Q: The target is prefoldin subunit beta: MANIQESIMEFEKARNQLLSISAQKQQLQLQSEALGQALDELKDSKEEKVFKAVGNILILKDAKEVKKEVDEQKETVDLRFKTVQKQEDALIDKMNKLKNEIEKAQKSASASAGSGKQSKSS

The starting minibinder is: SEPARLAAEEVQSFEDIGYDVEQVKEAIEIYEEDLKEAKSKRAKKYIEKAIEGLKELLARLEAAEAQ

This is the structural model for those sequences.
Amino acid sequence: MANIQESIMEFEKARNQLLSISAQKQQLQLQSEALGQALDELKDSKEEKVFKAVGNILILKDAKEVKKEVDEQKETVDLRFKTVQKQEDALIDKMNKLKNEIEKAQKSASASAGSGKQSKSS
Amino acid sequence: SEPARLAAEEVQSFEDIGYDVEQVKEAIEIYEEDLKEAKSKRAKKYIEKAIEGLKELLARLEAAEAQ
Repeated sequence: MANIQESIMEFEKARNQLLSISAQKQQLQLQSEALGQALDELKDSKEEKVFKAVGNILILKDAKEVKKEVDEQKETVDLRFKTVQKQEDALIDKMNKLKNEIEKAQKSASASAGSGKQSKSS
Repeated sequence: SEPARLAAEEVQSFEDIGYDVEQVKEAIEIYEEDLKEAKSKRAKKYIEKAIEGLKELLARLEAAEAQ
């Protein structure tokens, strides 16, 4: 009984962590897509200079330097996305294992009590 | 500089989410694997600083879990 309660609490904690991690993953994906679009525009442009937004100010900079900066920023964002995705997968695996433990313990308790199954899978 | 600041923000995010000792150890392993694939000095510095910060977080969490 204490084992089942601990597993339920761990499942709820993991679920809340998954919500946070999945939101971070979505934010990183959007950032990566925006940086990718910027790189595509820079590749199509013949201009030597571009404006880079720094806060509320536009600063004139060399296009090749901005392309390198954006490429490096995208590398960092993509690395973080990969890490967050692996952590998301680990949380999902942990939740699946906890779900199985809870269901097994519920079936054992139900079998011991005799009747009145109250297991709900899904 | 910027890689170090970004890494510190990421480590703080793990602490805010409530990662425990086991989860932090797992994150360190993931970053150590990603370090092998990093292409630029900027990405390597970012990852190295993240590992460094996670090891510091791990030490704090282990001290807090001490009996």

A: All structures and binding changes discussed here are computed predictions, not laboratory measurements.

Q: What is the expected affinity change for the binder variant p.Glu10Leu/p.Gln23Ser, in helices 1 and 2?

A: A large decrease. In the starting binder, Glu10 forms a salt bridge with target Arg80, and Gln23 hydrogen-bonds to target Gln17. Leucine has no charge and serine has less reach, but the variant cannot be placed reliably on the target, so the cause is uncertain. The starting design remains the parent.

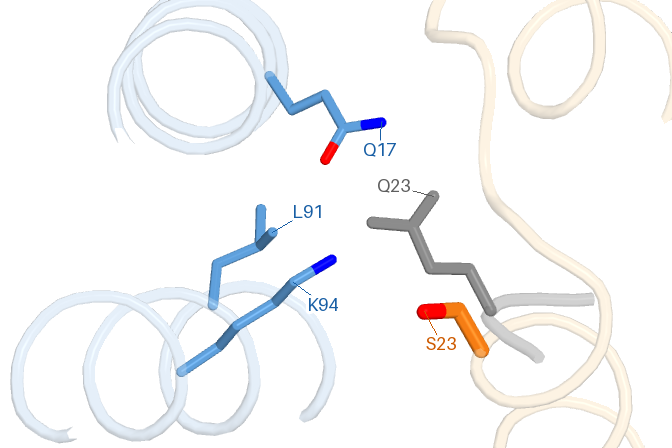
Binder p.Gln23Ser, with the old side chain gray, the new one orange, and target Gln17, Leu91 and Lys94 blue. The close-ups each come from a single predicted structure, whose polar contacts are dashed; the text counts only contacts that most of the models share.

Q: Does p.Gly18Asn/p.Tyr46Asn, in the first loop and helix 3, bind more tightly than the parent?

A: No; predicted binding is far weaker. The backbone of binder Gly18 hydrogen-bonds to target Gln17, while Tyr46 rests against target Thr76. The loop may need glycine's flexibility, or helix 3 a large ring, but no dependable pose emerges to tell these apart.

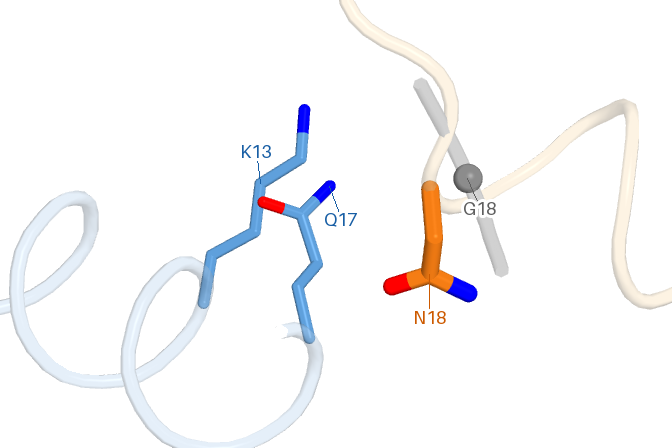
Binder p.Gly18Asn, laid onto the parent's pose, near target Lys13 and Gln17.

Q: Imagine the parent with only p.Ile17Gly/p.Gln23Glu, in helices 1 and 2. How would its affinity compare?

A: It is predicted to be lower. Binder Ile17 lies against target Gln17, Ser20 and Ile21, whereas glycine offers just a backbone hydrogen bond to Gln17. Binder Glu23 trades the bond to target Gln17 for a salt bridge with Lys94, which apparently cannot repay the lost packing.

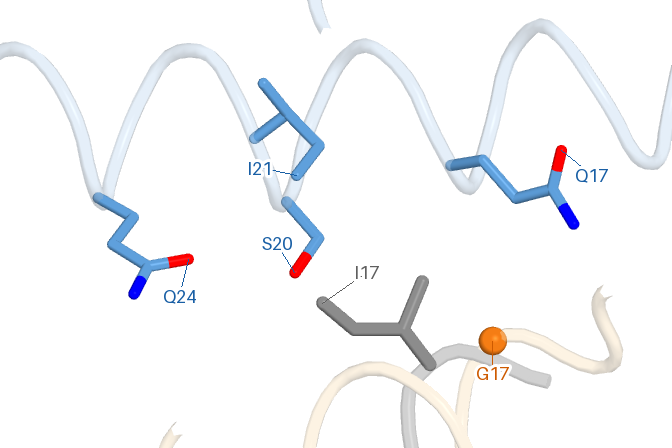
Binder p.Ile17Gly beside target Gln17, Ser20, Ile21 and Gln24.

Q: Predict the direction in which p.Glu10Ile/p.Ala27Lys, also in helices 1 and 2, shifts affinity.

A: Downward; affinity likely drops sharply. Binder Ile10 contacts target Thr83 and Gln87 instead of Arg80, and binder Lys27 finds no stable partner. The binder shifts, losing its hydrogen bonds from Ser13 to target Gln24 and from Gly18 to target Gln17. Either mutation could drive that movement.

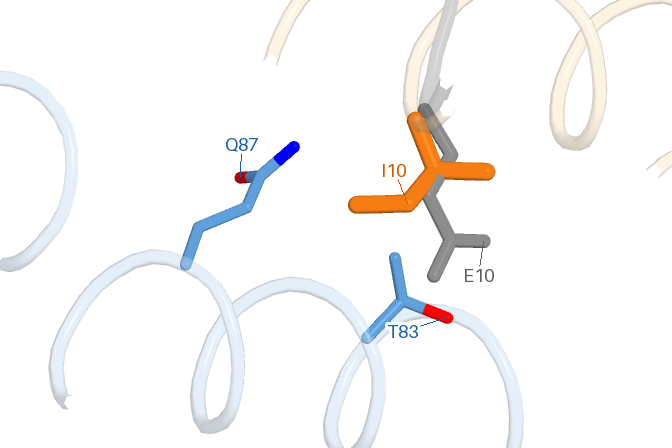
Binder p.Glu10Ile near target Thr83 and Gln87, with the parent laid onto the new pose.

Q: Explain what p.Glu10His/p.Phe14Leu, both in helix 1, does to binding.

A: It enhances predicted binding, and this variant becomes the parent. Binder His10 gives up the salt bridge with target Arg80 and hydrogen-bonds to Gln87, which binder Tyr19 releases. Leu14 touches target Gln87 as phenylalanine did. The pair may fit better around that glutamine, though neither mutation can be credited alone.

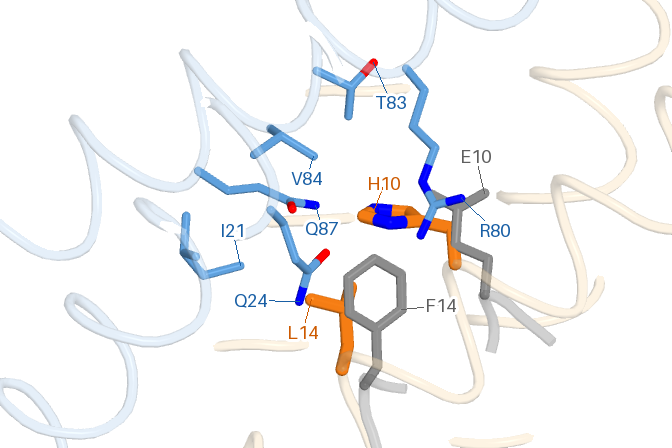
Binder p.Glu10His/p.Phe14Leu among target residues including Gln24, Arg80 and Gln87.

Q: What affinity change is expected from p.Leu14Asp/p.Gln23Asp/p.Asp34Gln, across helices 1 and 2?

A: A large decrease, with no trustworthy pose. In the parent, Leu14 contacts target Gln87, Gln23 bonds to target Gln17, and Asp34 engages target Thr83 and Lys86. Putting a charge at a packing position while removing the charge that pairs with Lys86 could both be costly.

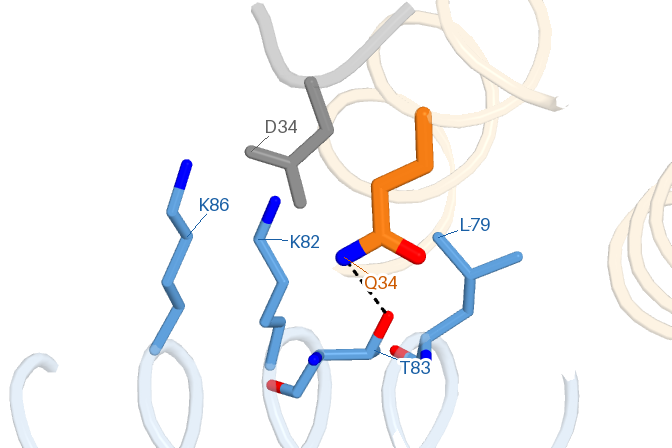
Binder p.Asp34Gln with target Leu79, Lys82, Thr83 and Lys86.

Q: Does p.Ser13His/p.Arg42Met/p.Lys45Ser, in helices 1 and 3, bind more tightly than the parent?

A: Yes, it is predicted to, and all three mutations carry forward. Where Ser13 only grazed the target, His13 packs against and hydrogen-bonds to target Ser20. Binder Met42 loses arginine's salt bridge with target Glu72 but settles against Gln73 and Thr76. Binder position 45 has no lasting contact either way, so the other two seem the likelier contributors.

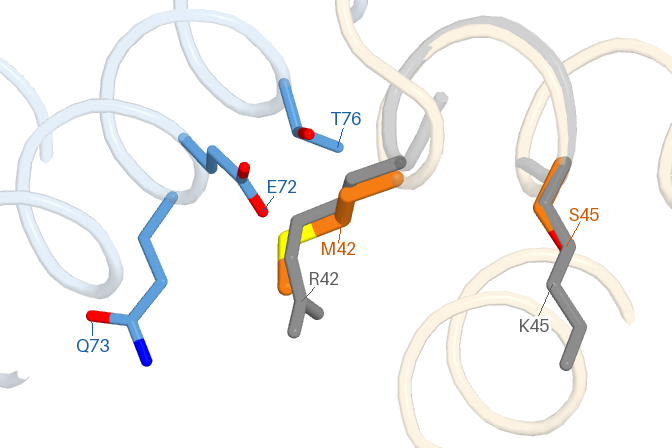
Binder p.Arg42Met/p.Lys45Ser near target Glu72, Gln73 and Thr76, with the earlier binder laid onto the new pose.

Q: Imagine adding p.His13Tyr/p.Glu26Val/p.Ser40Tyr, in helix 1, helix 2 and the second loop. How would affinity compare?

A: It is roughly unchanged in the prediction, so the parent stays. Binder Tyr13 still engages target Ser20, and Val26 only skims target Ala90. Binder Tyr40 keeps the backbone bond to target Glu75 but moves its side-chain bond to Asp71. These look like even exchanges.

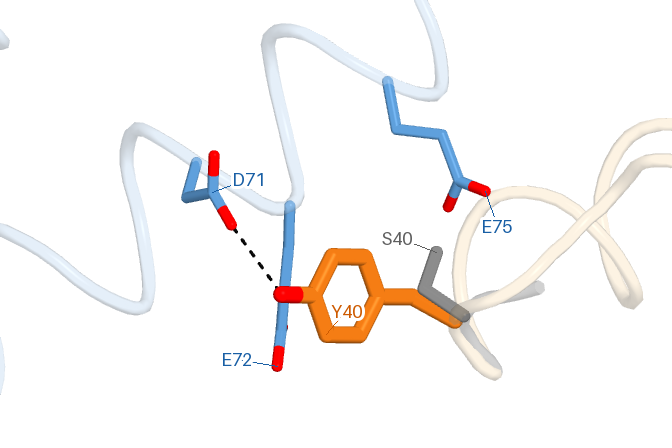
Binder p.Ser40Tyr beside target Asp71, Glu72 and Glu75.

Q: Which way is p.Ala38Phe/p.Ser40Tyr, both in the second loop, predicted to shift affinity?

A: Steeply downward, and no reliable pose emerges. Binder Ala38 sits at the fringe of target Glu75 and Leu79, near where Ser40 holds the loop to the target. Since Tyr40 is tolerated in the previous variant, suspicion falls on the bulk of Phe38, alone or together with the tyrosine.

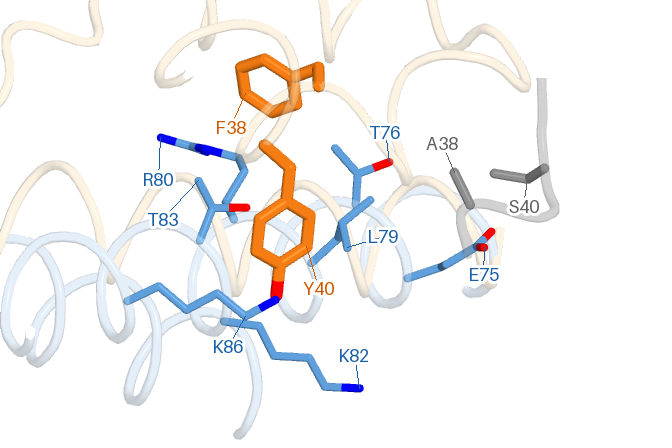
Binder p.Ala38Phe/p.Ser40Tyr, laid onto the parent's pose, near target residues including Glu75, Thr76 and Leu79.

Q: Explain what p.His13Trp/p.Gln23Tyr/p.Tyr31Ser, in helices 1 and 2, does to binding.

A: It severely impairs modelled binding. Binder Trp13 covers target Ser20, Ile21 and Gln24, and binder Tyr23 reaches target Gln17, Leu91 and Lys94, but both positions lose their hydrogen bonds. Ser31 scarcely reaches target Thr83, where tyrosine packed. The added aromatic surface seemingly fails to offset those losses.

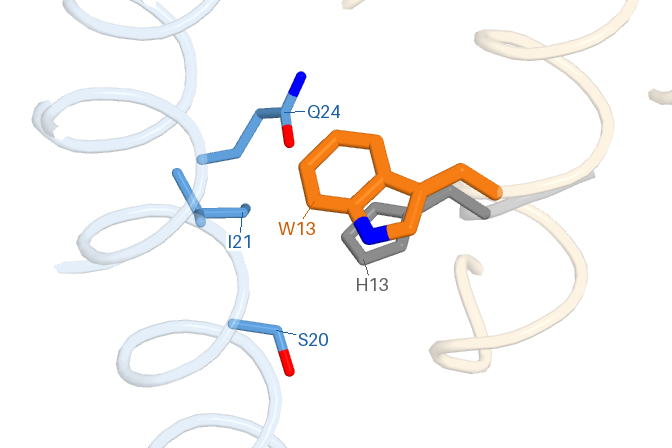
Binder p.His13Trp with target Ser20, Ile21 and Gln24.

Q: What is the expected affinity change for p.Ala27His/p.Tyr46Gln, in helices 2 and 3?

A: A decrease. Binder His27 and Tyr19 gain contact with target Gln87, while binder His10 loses its bond there. Tyr46 lay against target Arg80, but glutamine merely brushes Thr76. Losing the ring is a plausible cause, though the rearrangement around Gln87 may matter too.

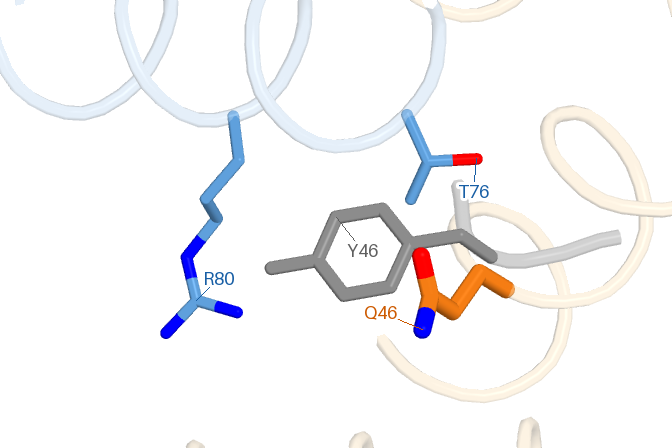
Binder p.Tyr46Gln beside target Thr76 and Arg80.

Q: Does p.Leu14Phe/p.Tyr19Pro/p.Glu33Lys, in helix 1, the first loop and helix 2, bind more tightly?

A: No; computed binding is weaker. Binder Phe14 meets target Gln87, but Pro19 largely loses tyrosine's contact with target Gln17, and Lys33 has no steady partner. Binder His10, His13 and Ile17 also lose hydrogen bonds, suggesting that the mutations together disturb how helix 1 sits.

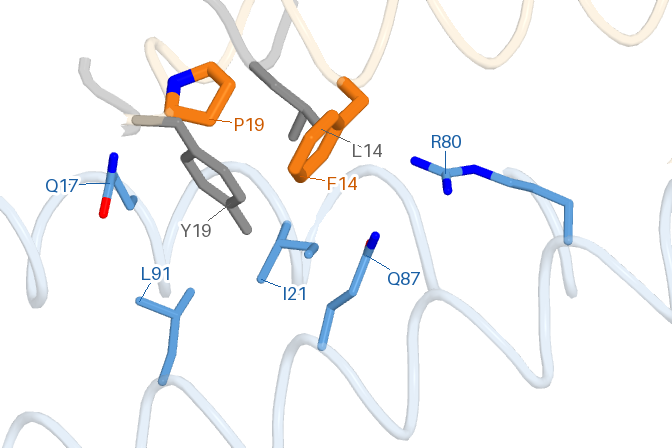
Binder p.Leu14Phe/p.Tyr19Pro among target residues including Gln17, Ile21 and Gln87.

Q: Imagine a version differing only by p.His13Ser/p.Gly18Thr/p.Ser40Arg, in helix 1 and both loops. How would its affinity compare?

A: It is predicted to be much lower. In the parent, His13 bonds to target Ser20, the Gly18 backbone to target Lys13 and Gln17, and Ser40 to target Glu75. The variant's placement is too uncertain to read. Both variants replacing Gly18 fare badly, hinting that the turn needs glycine, though neither isolates it.

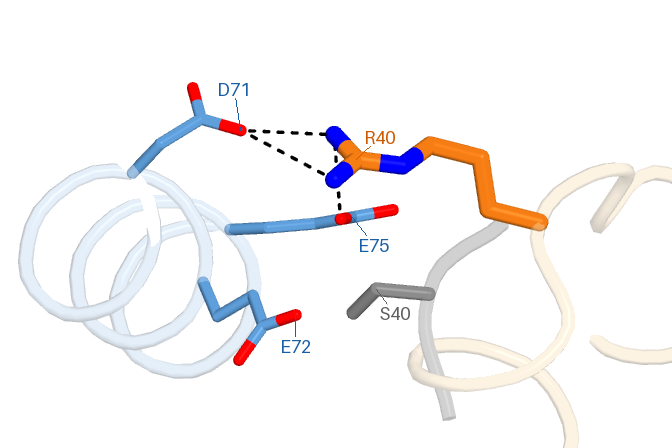
Binder p.Ser40Arg near target Asp71, Glu72 and Glu75.

Q: Predict the direction in which p.His10Glu/p.Ile47Tyr, in helices 1 and 3, shifts affinity.

A: Upward; affinity likely rises, and this becomes the parent. Binder Glu10 restores the salt bridge with target Arg80 and hydrogen-bonds to Gln24. Binder Tyr47 keeps isoleucine's contact with target Leu79, adds packing against Thr83, and hydrogen-bonds to Thr83 and the backbone of Leu79 and Arg80. A ring tipped with a hydroxyl seems suited to this partly polar patch, although Glu10 may share the credit.

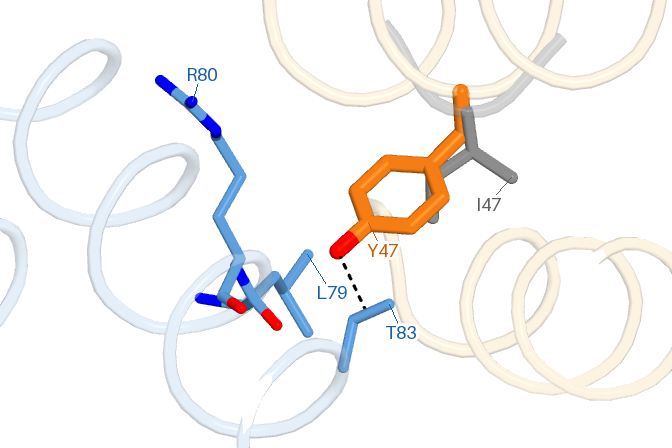
Binder p.Ile47Tyr with target Leu79, Arg80 and Thr83.

Q: Explain what p.Glu26Met/p.Ile30His/p.Tyr46Trp, in helices 2 and 3, does to binding.

A: It leaves predicted binding about the same, and is not kept. Binder Met26 gains contact with target Ala90, while His30 retains target Lys86 but loses isoleucine's packing against Thr83 and Gln87. Binder Trp46 covers target Thr76 and Arg80 as tyrosine did, suggesting that either ring can serve.

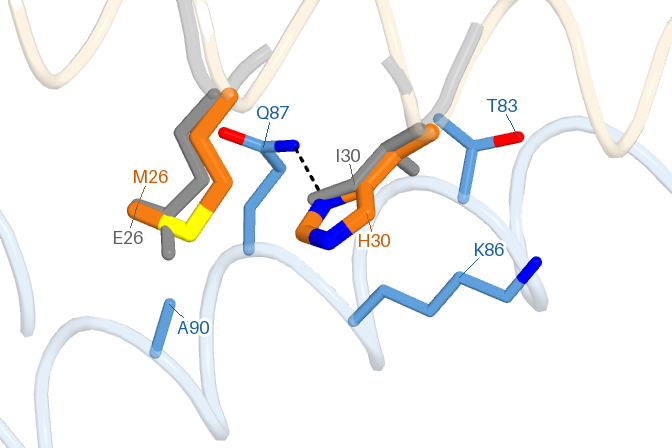
Binder p.Glu26Met/p.Ile30His beside target Thr83, Lys86, Gln87 and Ala90.

Q: What affinity change is expected for p.Tyr19Thr/p.Lys39Tyr, one in each loop?

A: None to speak of, so the parent stays. Binder Thr19 gives up most of the contact with target Gln17 at little apparent cost. Binder position 39 bonds to target Glu75 through its backbone, which probably explains why the side chain can change.

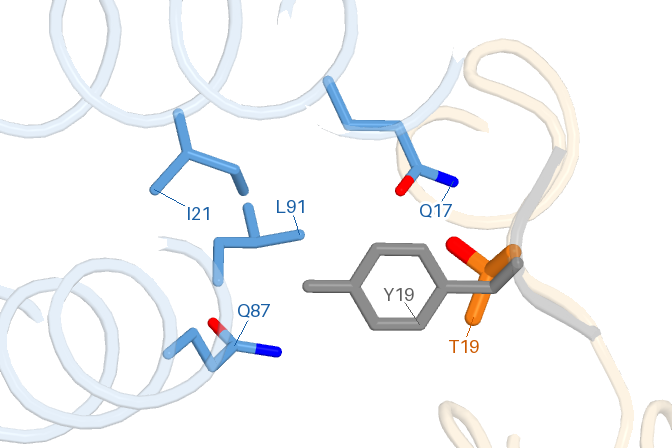
Binder p.Tyr19Thr with target Gln17, Ile21, Gln87 and Leu91.

Q: Does p.His13Ser/p.Ile28Leu/p.Asp34Thr, in helices 1 and 2, bind more tightly than the parent?

A: No, predicted binding is essentially unchanged. Binder Ser13 loses the bond to target Ser20, and position 28 makes no steady contact before or after. Binder Thr34 rests against target Leu79 in place of aspartate's links to Thr83 and Lys86. A salt bridge gained between binder Glu37 and target Lys82 may help compensate.

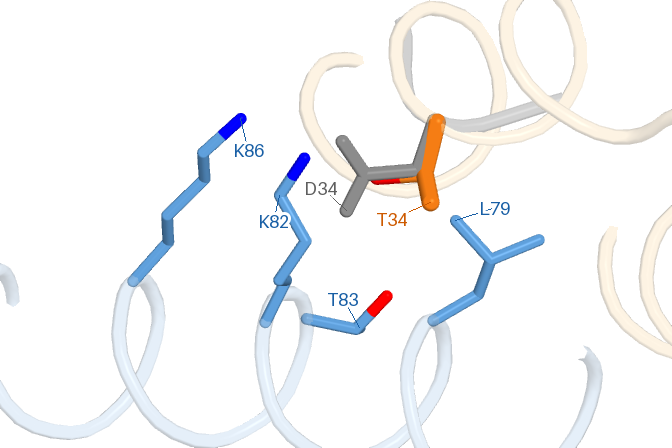
Binder p.Asp34Thr near target Leu79, Lys82, Thr83 and Lys86.

Q: Which design ranks best overall?

A: The current parent, predicted to bind far better than the start. With Glu10 restored, its net changes are p.Ser13His/p.Phe14Leu/p.Arg42Met/p.Lys45Ser/p.Ile47Tyr.

Its sequence is: SEPARLAAEEVQHLEDIGYDVEQVKEAIEIYEEDLKEAKSKMAKSYYEKAIEGLKELLARLEAAEAQ

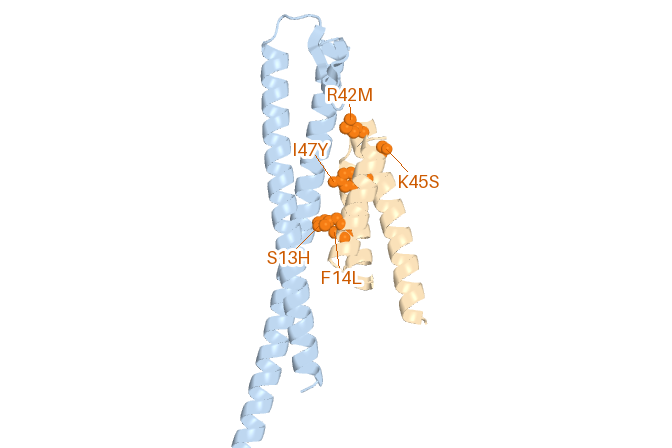
The final complex, with the target pale blue, the binder pale orange, and side chains that differ from the start as orange spheres.

Q: What does this target want from a binder?

A: The predictions favor packing along two helical stretches of the target, supported by polar bonds. On one, binder Ile17 supplies a hydrophobic side chain against target Gln17, Ser20 and Ile21, while binder Gly18 and Gln23 hydrogen-bond to Gln17. On the other, they favor aromatic rings at binder positions 31, 46 and 47, against target Thr76, Leu79, Arg80 and Thr83, with the tyrosine at 47 adding hydrogen bonds. In the best design, binder Glu10 links the two stretches through target Gln24 and Arg80, and the second loop's backbone holds target Glu75.

Binder Glu33 and Asp34 pair with target Lys86, although the charge at 34 appears replaceable, and binder positions 13, 19, 26, 30, 39 and 40 also accept some substitutions. The predictions disfavor variants that replace binder Gly18 or Gln23, shrink Ile17, Tyr31 or Tyr46, enlarge Ala27 or Ala38, or put an aliphatic side chain at position 10. Because every variant combines mutations, each of these preferences remains an inference.